Side-chain replacements in an antibody Fv modelled against an ESAT-6-like protein

The target was an ESAT-6-like protein from Micrococcales, possibly a single domain of it, with the sequence: MSAVFSVDTERISAASADIGHISAEIETQVAAMMGRLTALQDAWQGSASAGFQGVMSQWRGTQSQVRESLESVNRLLQQAGVQYADTEQANTAMFR

The starting Fv had these heavy-chain and light-chain variable domains: VH: EVQLVESGGGLVQPGGSLRLSCAASGFTLSSYLIHWVRQAPGKGLEWVGLIYPGFGGTIYDPKFQDRATISADNSKNTAYLQMNSLRAEDTAVYYCARFDWEGNDYWGQGTLVTVSS VL: DIQMTQSPSSLSASVGDRVTITCRASRDIGNVVNWYQQKPGKAPKVLIYYAKLLEEGVPSRFSGSGSGTDYTLTISSLQPEDFATYYCLQSYKFPFTFGQGTKVEIK

In silico complex, binder last:
């Protein structure tokens, strides 16, 4: 019982850490895309420059939405971890 | 206002361990990547690693991966850098930082770690 | 790992001089380069991000240029407050790496 609970808790923690690692990589890929777009800024003239600023603003909004979604995933992972721990504790008390 | 404050530096003997703190205010730590950067006296800046505190995910420069542990306590809005098996070359000012992809970086003032017998 | 080779390691200049500092990456880093200024006893301060975008509040005498592997920070007319050490940072790929720094000193 205790060993099985410990393994499942470790799997939940490992999954959360993997998502955190992936999320850091997503931020570096957004940076890479922003760097490429900024490199093109000198080629854009007049009203095209305003369009570029609109694209930049849109990407800022997209990043905020990604962070909100990741925070929602994190809340679900934390809730699952607590529920699993409570269930294991109740099972242990039942057999004592 | 966004602020980061490092603490926990001091004098440590070779082979010892130390845990540094990075207290954040003006923002929720768990929503941002928090980086650790160090600078030996008279030397350049060196990236140590990062944490995504909401998830606990970490990434390290391989040079530190077997001796450093980055962690966070979101209820205290604080990140930590644990360094073990310290050597003289680990003597440095240690900074925590938040690198925003829009160019708005936030750095603490740093905390000095001195490894000397 | 991506190496950032910064040059020169130091230079002496007078107020009003044009100063250029270069960083070369060991591979294409797609303009994901920041430039930092650091004064003794202080944390680094970002001047330029994404190779050429000026941080808010940074004087227009600072500019960044370059692409691919070669990047340059230029100070068009050096001021007394610009005597400091300058670093480039690539944040294109982990691990993040800094150039070794360029100390700008009074001639």
């Amino acid at each position: 019982m205790s060993a099985v609970f410990s393994v499942d808790t470790e799997r939940i923690s490992a999954a959360s850490a993997d998502i955190g690692h992936i999320s850091a990589e997503i931020e570096t890929q957004v940076a890479a895309m922003m760097g490429r777009l900024t490199a093109l800024q000198d080629a854009w003239q007049g009203s095209a420059s305003a369009g570029f600023q609109g694209v930049m603003s849109q990407w800022r909004g997209t990043q905020s939405q990604v962070r909100e979604s990741l925070e929602s995933v994190n809340r679900l992972l934390q809730q699952a971890g607590v529920q699993y721990a409570d269930t294991e504790q109740a099972n242990t008390a039942m057999f004592r | 206002e966004v602020q980061l404050v490092e603490s926990g530096g001091g004098l440590v003997q070779p082979g010892g361990s130390l845990r540094l703190s990075c207290a954040a205010s003006g923002f929720t730590l768990s929503s941002y990547l928090i980086h650790w950067v160090r600078q030996a006296p008279g030397k350049g800046l060196e990236w140590v690693g990062l944490i995504y505190p909401g998830f606990g995910g970490t990434i390290y420069d391989p040079k530190f991966q077997d001796r450093a542990t980055i962690s966070a306590d979101n209820s205290k809005n604080t990140a930590y850098l644990q360094m073990n098996s310290l050597r003289a070359e680990d003597t440095a000012v240690y900074y925590c930082a938040r690198f925003d992809w829009e160019g708005n970086d936030y750095w603490g003032q740093g905390t000095l770690v001195t490894v000397s017998s | 790992d991506i190496q950032m080779t910064q040059s020169p390691s130091s230079l002496s200049a007078s107020v009003g001089d044009r100063v250029t500092i270069t960083c070369r990456a060991s591979r294409d880093i797609g303009n994901v380069v920041n430039w930092y200024q650091q004064k003794p006893g202080k944390a680094p301060k970002v001047l330029i991000y994404y190779a050429k975008l000026l941080e808010e509040g940074v004087p227009s005498r600072f500019s960044g240029s370059g692409s691919g592997t070669d990047y340059t920070l230029t100070i068009s007319s050096l001021q007394p407050e610009d005597f400091a050490t300058y670093y480039c940072l690539q944040s294109y790929k982990f691990p993040f790496t800094f150039g070794q720094g360029t100390k700008v000193e009074i001639k």

The site was a helical surface spanning target Ser16 to Asp42 and Gln63 to Gln78. The heavy chain lay across both stretches, near target Gly20, Ala24, Arg67 and Glu71, while the light chain followed the first from Ala24 to Asp42. Residues are numbered sequentially along each chain, without an antibody numbering scheme. All structures were predicted, and every verdict on binding was computed from them rather than measured. Each candidate was built on the current lead, initially the starting Fv, and compared with it.

1. The first candidate carried light-chain Phe94Met in CDR-L3, where the phenyl ring rested against target Ala24, Glu25 and Thr28. Predicted binding was reduced, and the replacement was dropped. The complex could not be modelled with confidence, so the methionine's contacts were unknown. A flexible chain may cover this shallow patch less well than a flat, rigid ring.

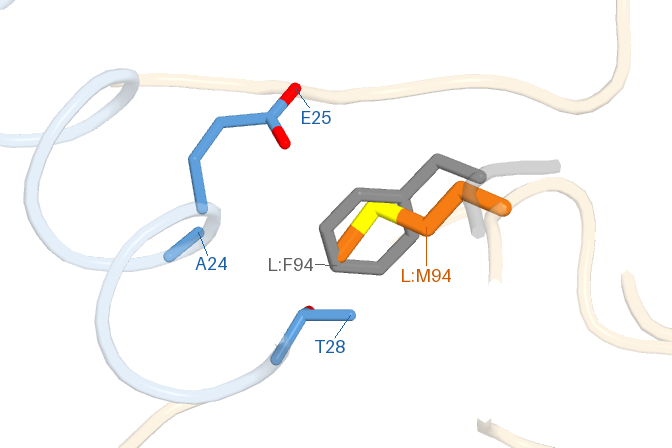
Light-chain Phe94Met beside target Ala24, Glu25 and Thr28, with the old side chain in gray, the new one in orange and target residues in blue. Throughout, dashed lines are the polar contacts of just the one model drawn; the text follows the consensus of the predictions, so the two can differ.

2. Heavy-chain Gly56Ala added a methyl group to a CDR-H2 residue that only grazed target Ala17. It was predicted to be tolerated, with no clear gain, and the current lead stood. The alanine remained just as peripheral. Elsewhere, heavy-chain Phe55 reached target Val73 and heavy-chain Ser31 packed against target Glu71, while heavy-chain Glu102 left target Arg60. The methyl apparently found little to touch or obstruct.

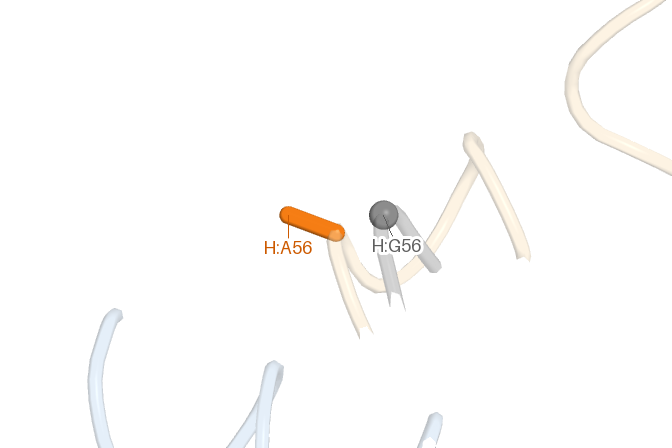
Heavy-chain Gly56Ala, with no target residue near enough to be drawn.

3. Light-chain Asp28, in CDR-L1, formed a salt bridge with target Arg36, and Asp28Glu lengthened it by a methylene group. The replacement was predicted to be damaging and was not kept. No reliable binding mode emerged. Since the charge was preserved, the result suggested that the reach and placement of the carboxylate also mattered.

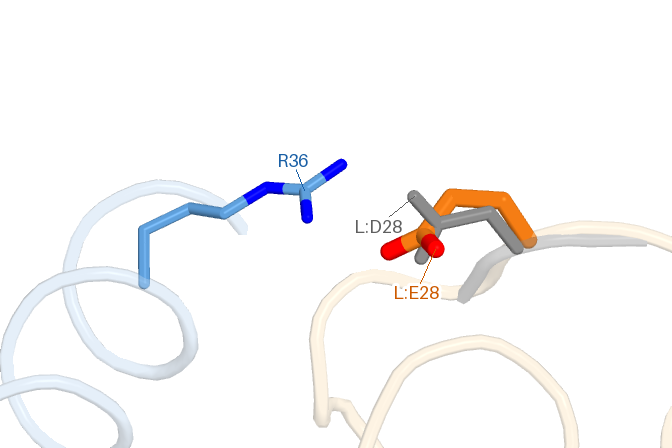
Light-chain Asp28Glu, overlaid on the earlier design's pose, with target Arg36.

4. Heavy-chain Phe55Leu and Gly57Ile were introduced together in CDR-H2. Phe55 had packed against target Ile19, Gly20, Leu70 and Asn74 and made a backbone hydrogen bond to Ser16, while Gly57 skimmed target Ala17, Gly20 and His21. Predicted binding fell sharply, and both were discarded. The Fv could no longer be placed dependably. Leucine may have underfilled the ring's position between the helices, or isoleucine may have crowded the target, but the two effects could not be separated.

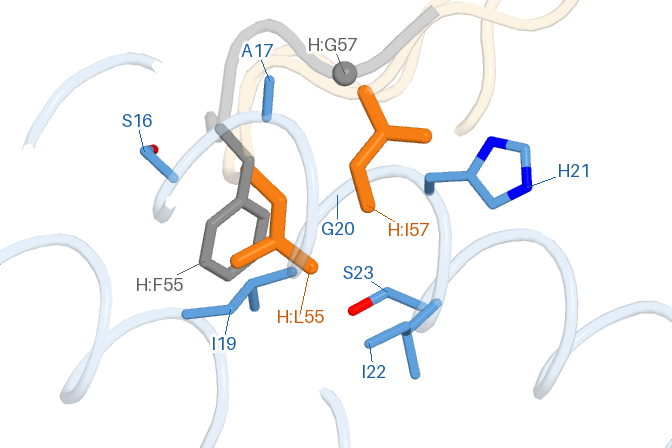
Heavy-chain Phe55Leu and Gly57Ile, overlaid on the earlier design's pose, with target Ser16, Ala17 and Ile19 to Ser23.

5. The next candidate combined light-chain Asp28Tyr, at the salt bridge to target Arg36, with light-chain Tyr50Arg, whose original CDR-L2 ring lay over target Ala31, Met34, Gly35 and Thr38. The pair was predicted to be severely damaging and was set aside. The modelled arrangement was too uncertain to yield contacts. Removing the acid and putting a charge on a largely nonpolar patch were both plausible causes.

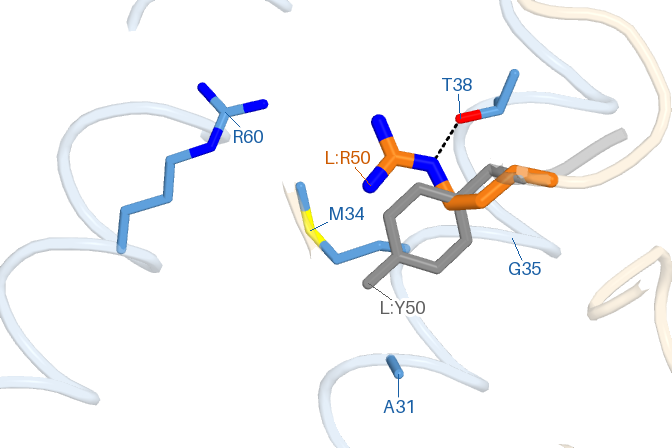
Light-chain Tyr50Arg with target Ala31, Met34, Gly35, Thr38 and Arg60.

6. Heavy-chain Phe55Val and Gly57Arg altered the ring seated near target Ile19 and Leu70 and the glycine facing target Ala17, Gly20 and His21. A large reduction in binding was predicted, leaving the current lead in place. Again there was no trustworthy model of the complex. As in candidate 4, position 55 had shrunk while position 57 had grown, so lost packing, crowding or both could have been responsible.

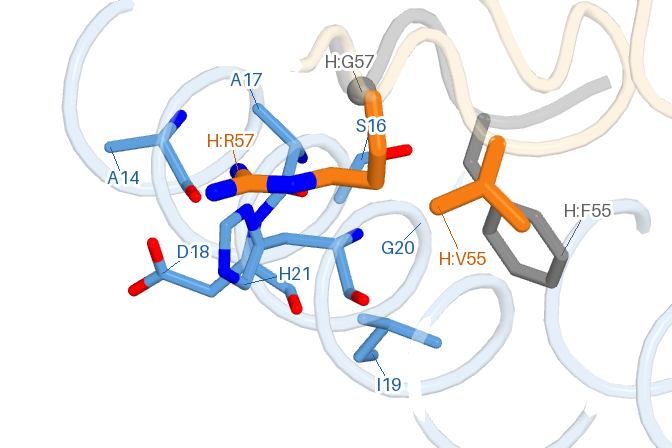
Heavy-chain Phe55Val and Gly57Arg, overlaid on the earlier design's pose, with target Ala14 and Ser16 to His21.

7. Light-chain Asp28Leu exchanged the partner of target Arg36 for a nonpolar residue of similar shape. Predicted binding was greatly reduced, and the aspartate was retained. Although the candidate's position on the target was unresolved, leucine cannot form a salt bridge, and its shape presumably offered no substitute for one.

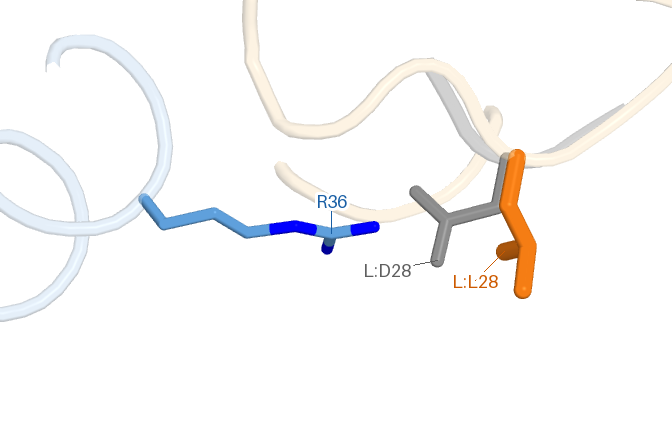
Light-chain Asp28Leu, overlaid on the earlier design's pose, with target Arg36.

8. Light-chain Phe94Tyr added a hydroxyl to the ring lying on target Ala24, Glu25 and Thr28. This was predicted to be advantageous, and the candidate became the current lead. Tyrosine kept that packing and hydrogen-bonded to the backbone of target Ala24. Further hydrogen bonds appeared between heavy-chain Ser30 and target Asn74 and between heavy-chain Trp101 and the backbone of target Glu27, while heavy-chain Phe55 traded target Leu70 for Val73. Taken with the methionine result, this suggested that the patch suited an aromatic ring, especially one with a polar anchor.

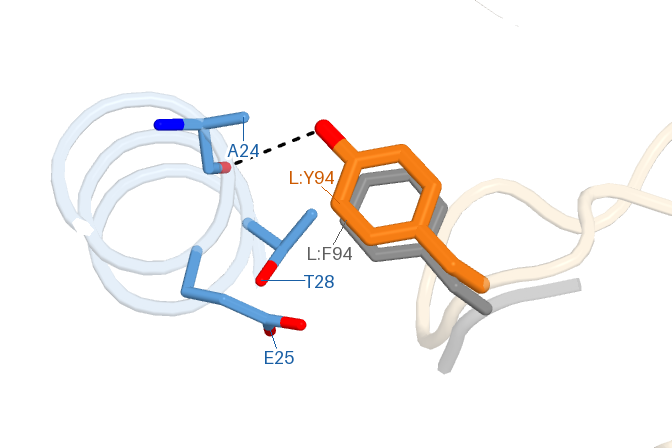
Light-chain Phe94Tyr with target Ala24, Glu25 and Thr28.

9. Heavy-chain Pro53Ala relaxed a backbone constraint in CDR-H2, at a residue with no consistent target contact. Predicted binding was essentially unchanged, and the replacement was not adopted. Alanine likewise stayed clear of the target, and the loop apparently did not need proline to present its neighbouring residues.

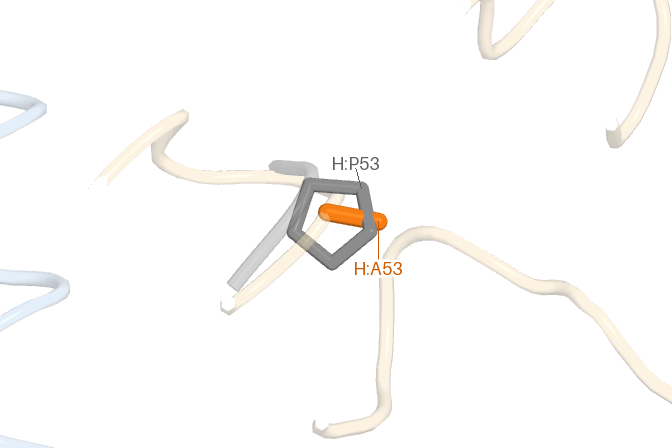
Heavy-chain Pro53Ala, with no target residue within drawing distance.

10. Heavy-chain Gly57Gln placed a polar side chain where glycine had brushed target Ala17, Gly20 and His21. The replacement was predicted to be highly damaging and was rejected. No convincing complex was obtained. The loop probably passed too close to the helix to admit a large side chain, or needed a backbone conformation favored by glycine. Either explanation also fitted the isoleucine and arginine variants, so those losses could not be assigned to position 55.

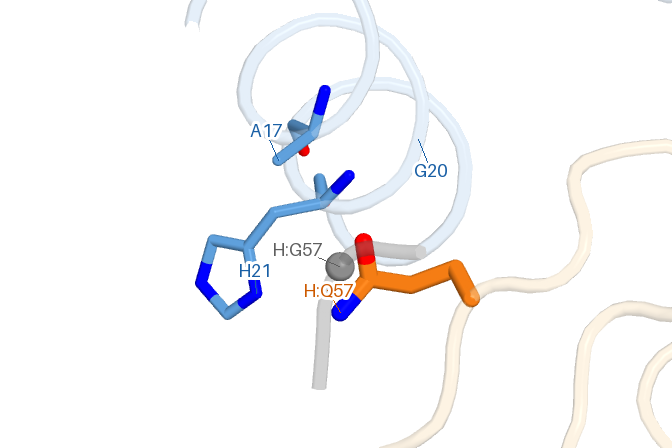
Heavy-chain Gly57Gln with target Ala17, Gly20 and His21.

11. Light-chain Gly30, in CDR-L1, made only glancing contact with target Ala32, Gly35 and Arg36 before its replacement in Gly30Ala. Predicted binding improved, and the alanine joined light-chain Tyr94 in the current lead. The new methyl packed against target Arg36. It probably filled a small gap without disturbing the adjacent salt bridge, and may also have stiffened the loop.

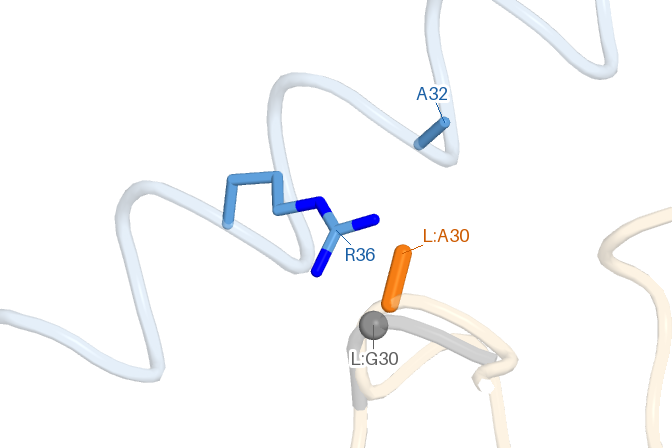
Light-chain Gly30Ala with target Ala32 and Arg36.

12. Heavy-chain Leu50Ile, at a CDR-H2 residue just within reach of target Ala24, was paired with light-chain Ala30Gly, which removed the methyl resting on target Arg36. Binding was predicted to be reduced, and neither was carried forward. Both new residues met the target only lightly. Heavy-chain Tyr52 gained a hydrogen bond to target Glu27, but light-chain Tyr94 lost its bond to Ala24 and its packing on Glu25. Undoing the previous gain probably contributed, and the isoleucine's own effect remained unknown.

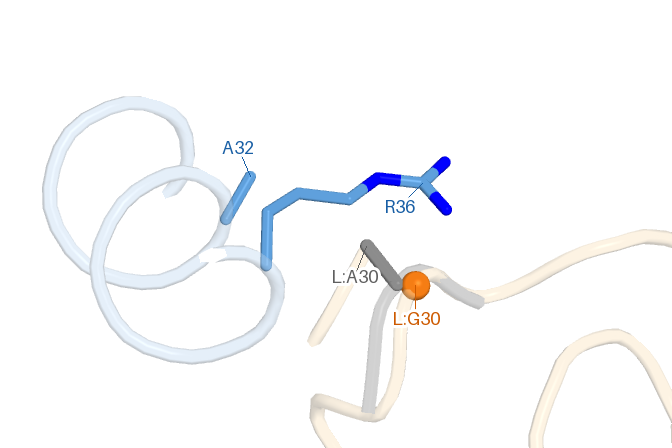
Light-chain Ala30Gly with target Ala32 and Arg36.

13. Light-chain Ala30Tyr put an aromatic ring in place of the methyl touching target Arg36. The prediction was that this would be damaging, so alanine stayed. Tyrosine still packed against Arg36, and heavy-chain Tyr52 picked up target Gly20, but the salt bridge from light-chain Asp28 disappeared. Position 30 seemed to have room for a methyl, whereas a ring interfered with the charge pair.

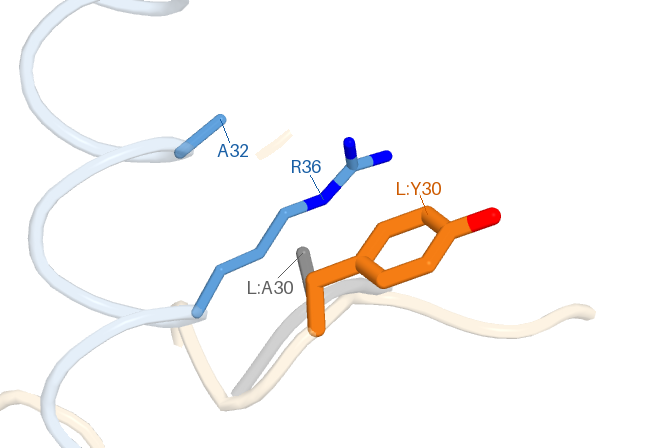
Light-chain Ala30Tyr with target Ala32 and Arg36.

14. Arginine was introduced at heavy-chain Gly56, on the fringe of target Ala17, and at light-chain Asp28, the partner of target Arg36. With Gly56Arg and Asp28Arg together, predicted binding declined, and the current lead was retained. Heavy-chain Arg56 remained marginal, light-chain Arg28 had no lasting target contact, and heavy-chain Trp101 lost its packing on target Arg67. The broken salt bridge was the likelier cause, although the contacts did not explain why this charge reversal cost less than Asp28Leu had.

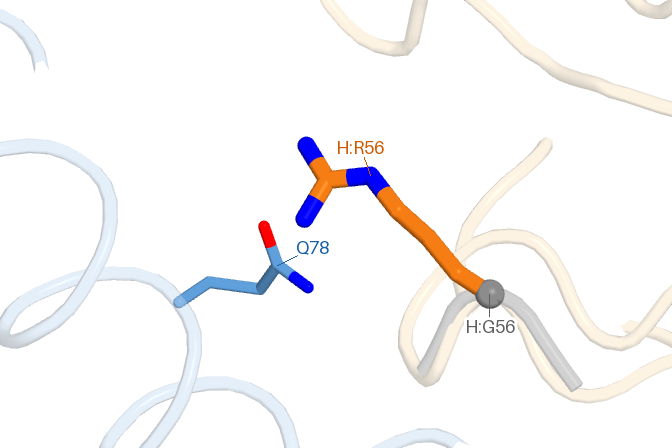
Heavy-chain Gly56Arg with target Gln78.

15. Light-chain Asp28Ser substituted a small, neutral hydroxyl for the carboxylate facing target Arg36. Predicted binding was much reduced, and the candidate was abandoned. Serine did not engage the target consistently, and the backbone hydrogen bond from heavy-chain Ser30 to target Asn74 was also lost. Polarity alone appeared insufficient, in keeping with a need for a short, charged side chain here.

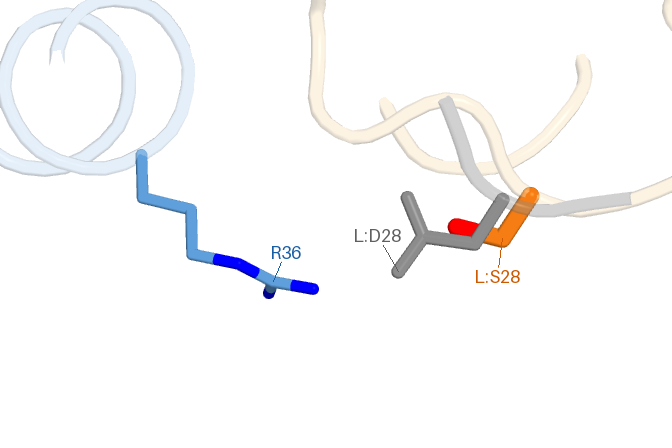
Light-chain Asp28Ser with target Arg36.

16. Light-chain Phe96His brought a smaller, more polar ring to a CDR-L3 position that packed against target Thr28. It was predicted to be tolerated but offered no advantage, so phenylalanine remained. Histidine made only slight contact with Thr28, which implied that close packing from this position contributed little.

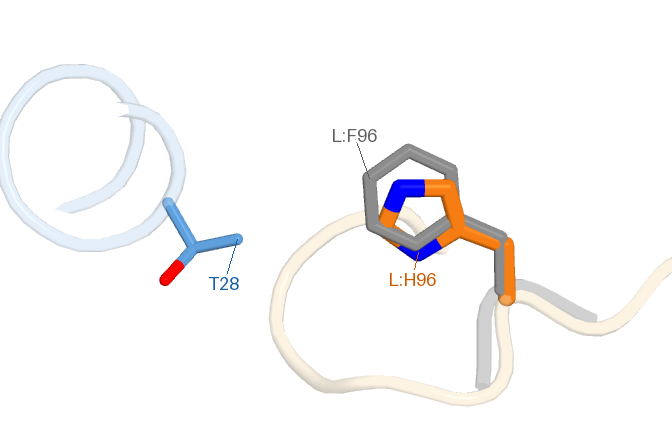
Light-chain Phe96His with target Thr28.

17. Heavy-chain Tyr32Arg replaced a CDR-H1 ring lying against target Arg67, while heavy-chain Phe99Tyr altered a CDR-H3 residue with no regular target contact. The combination was predicted to be advantageous and became the current lead. Arg32 still packed against target Arg67, despite their like charges, and formed a salt bridge with target Glu71. Heavy-chain Glu102 now paired with target Arg67 and heavy-chain Trp101 reached target Leu70, although light-chain Tyr50 lost target Thr38. The new salt bridges plausibly outweighed the repulsion. Tyr99 stayed off the target, but an indirect contribution was possible, as neither replacement was tested alone.

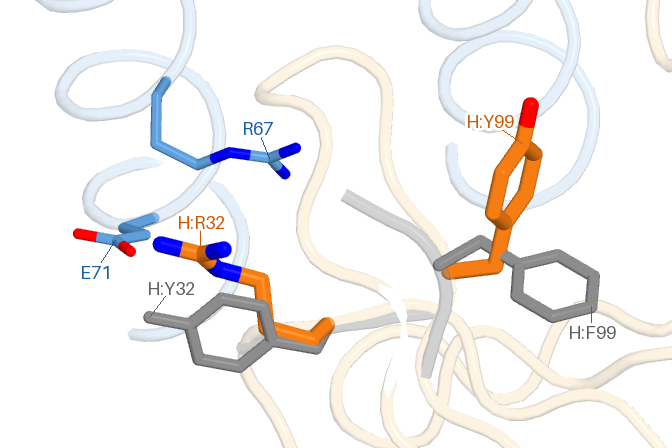
Heavy-chain Tyr32Arg and Phe99Tyr with target Arg67 and Glu71.

Candidate 17 was the best design overall, carrying heavy-chain Tyr32Arg and Phe99Tyr with light-chain Gly30Ala and Phe94Tyr. Its predicted binding was far better than that of the starting Fv, although confidence in the modelled interface was only moderate.

The final sequences were: VH: EVQLVESGGGLVQPGGSLRLSCAASGFTLSSRLIHWVRQAPGKGLEWVGLIYPGFGGTIYDPKFQDRATISADNSKNTAYLQMNSLRAEDTAVYYCARYDWEGNDYWGQGTLVTVSS VL: DIQMTQSPSSLSASVGDRVTITCRASRDIANVVNWYQQKPGKAPKVLIYYAKLLEEGVPSRFSGSGSGTDYTLTISSLQPEDFATYYCLQSYKYPFTFGQGTKVEIK

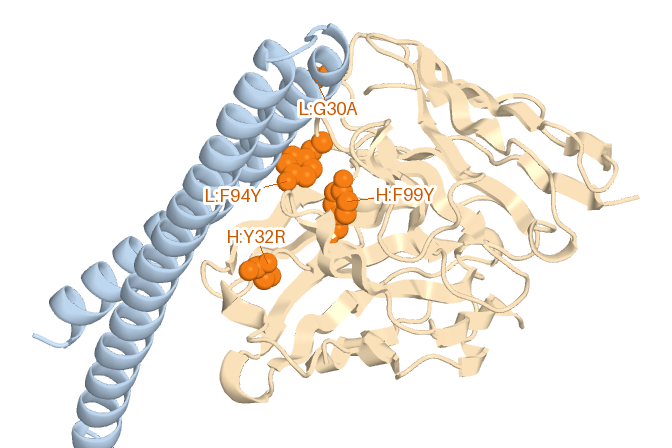
The whole final complex, with the target in pale blue, the Fv in pale orange and side chains differing from the start as orange spheres.

On this target, the predictions favored closely fitted side chains along the helices, supported by well-placed charges. Target Arg36 was best served by aspartate at light-chain 28, with alanine beside it at light-chain 30. The patch formed by target Ala24, Glu25 and Thr28 favored tyrosine at light-chain 94, which supplied both a ring and a hydrogen bond. Target Arg67 and Glu71 were matched by heavy-chain Glu102 and Arg32, the latter supported only in combination with Tyr99. Heavy-chain Phe55 and Trp101 and light-chain Tyr50 provided broad aromatic packing, and light-chain Lys52 paired with target Asp42, though none was tested individually. Heavy-chain 53 and 56 accepted alanine, and light-chain 96 accepted histidine, without predicted benefit. The predictions argued against lengthening, neutralizing or reversing the acid at light-chain 28, placing a bulky ring at light-chain 30, exchanging the ring at light-chain 94 for a flexible chain, or putting a large side chain in place of heavy-chain Gly57.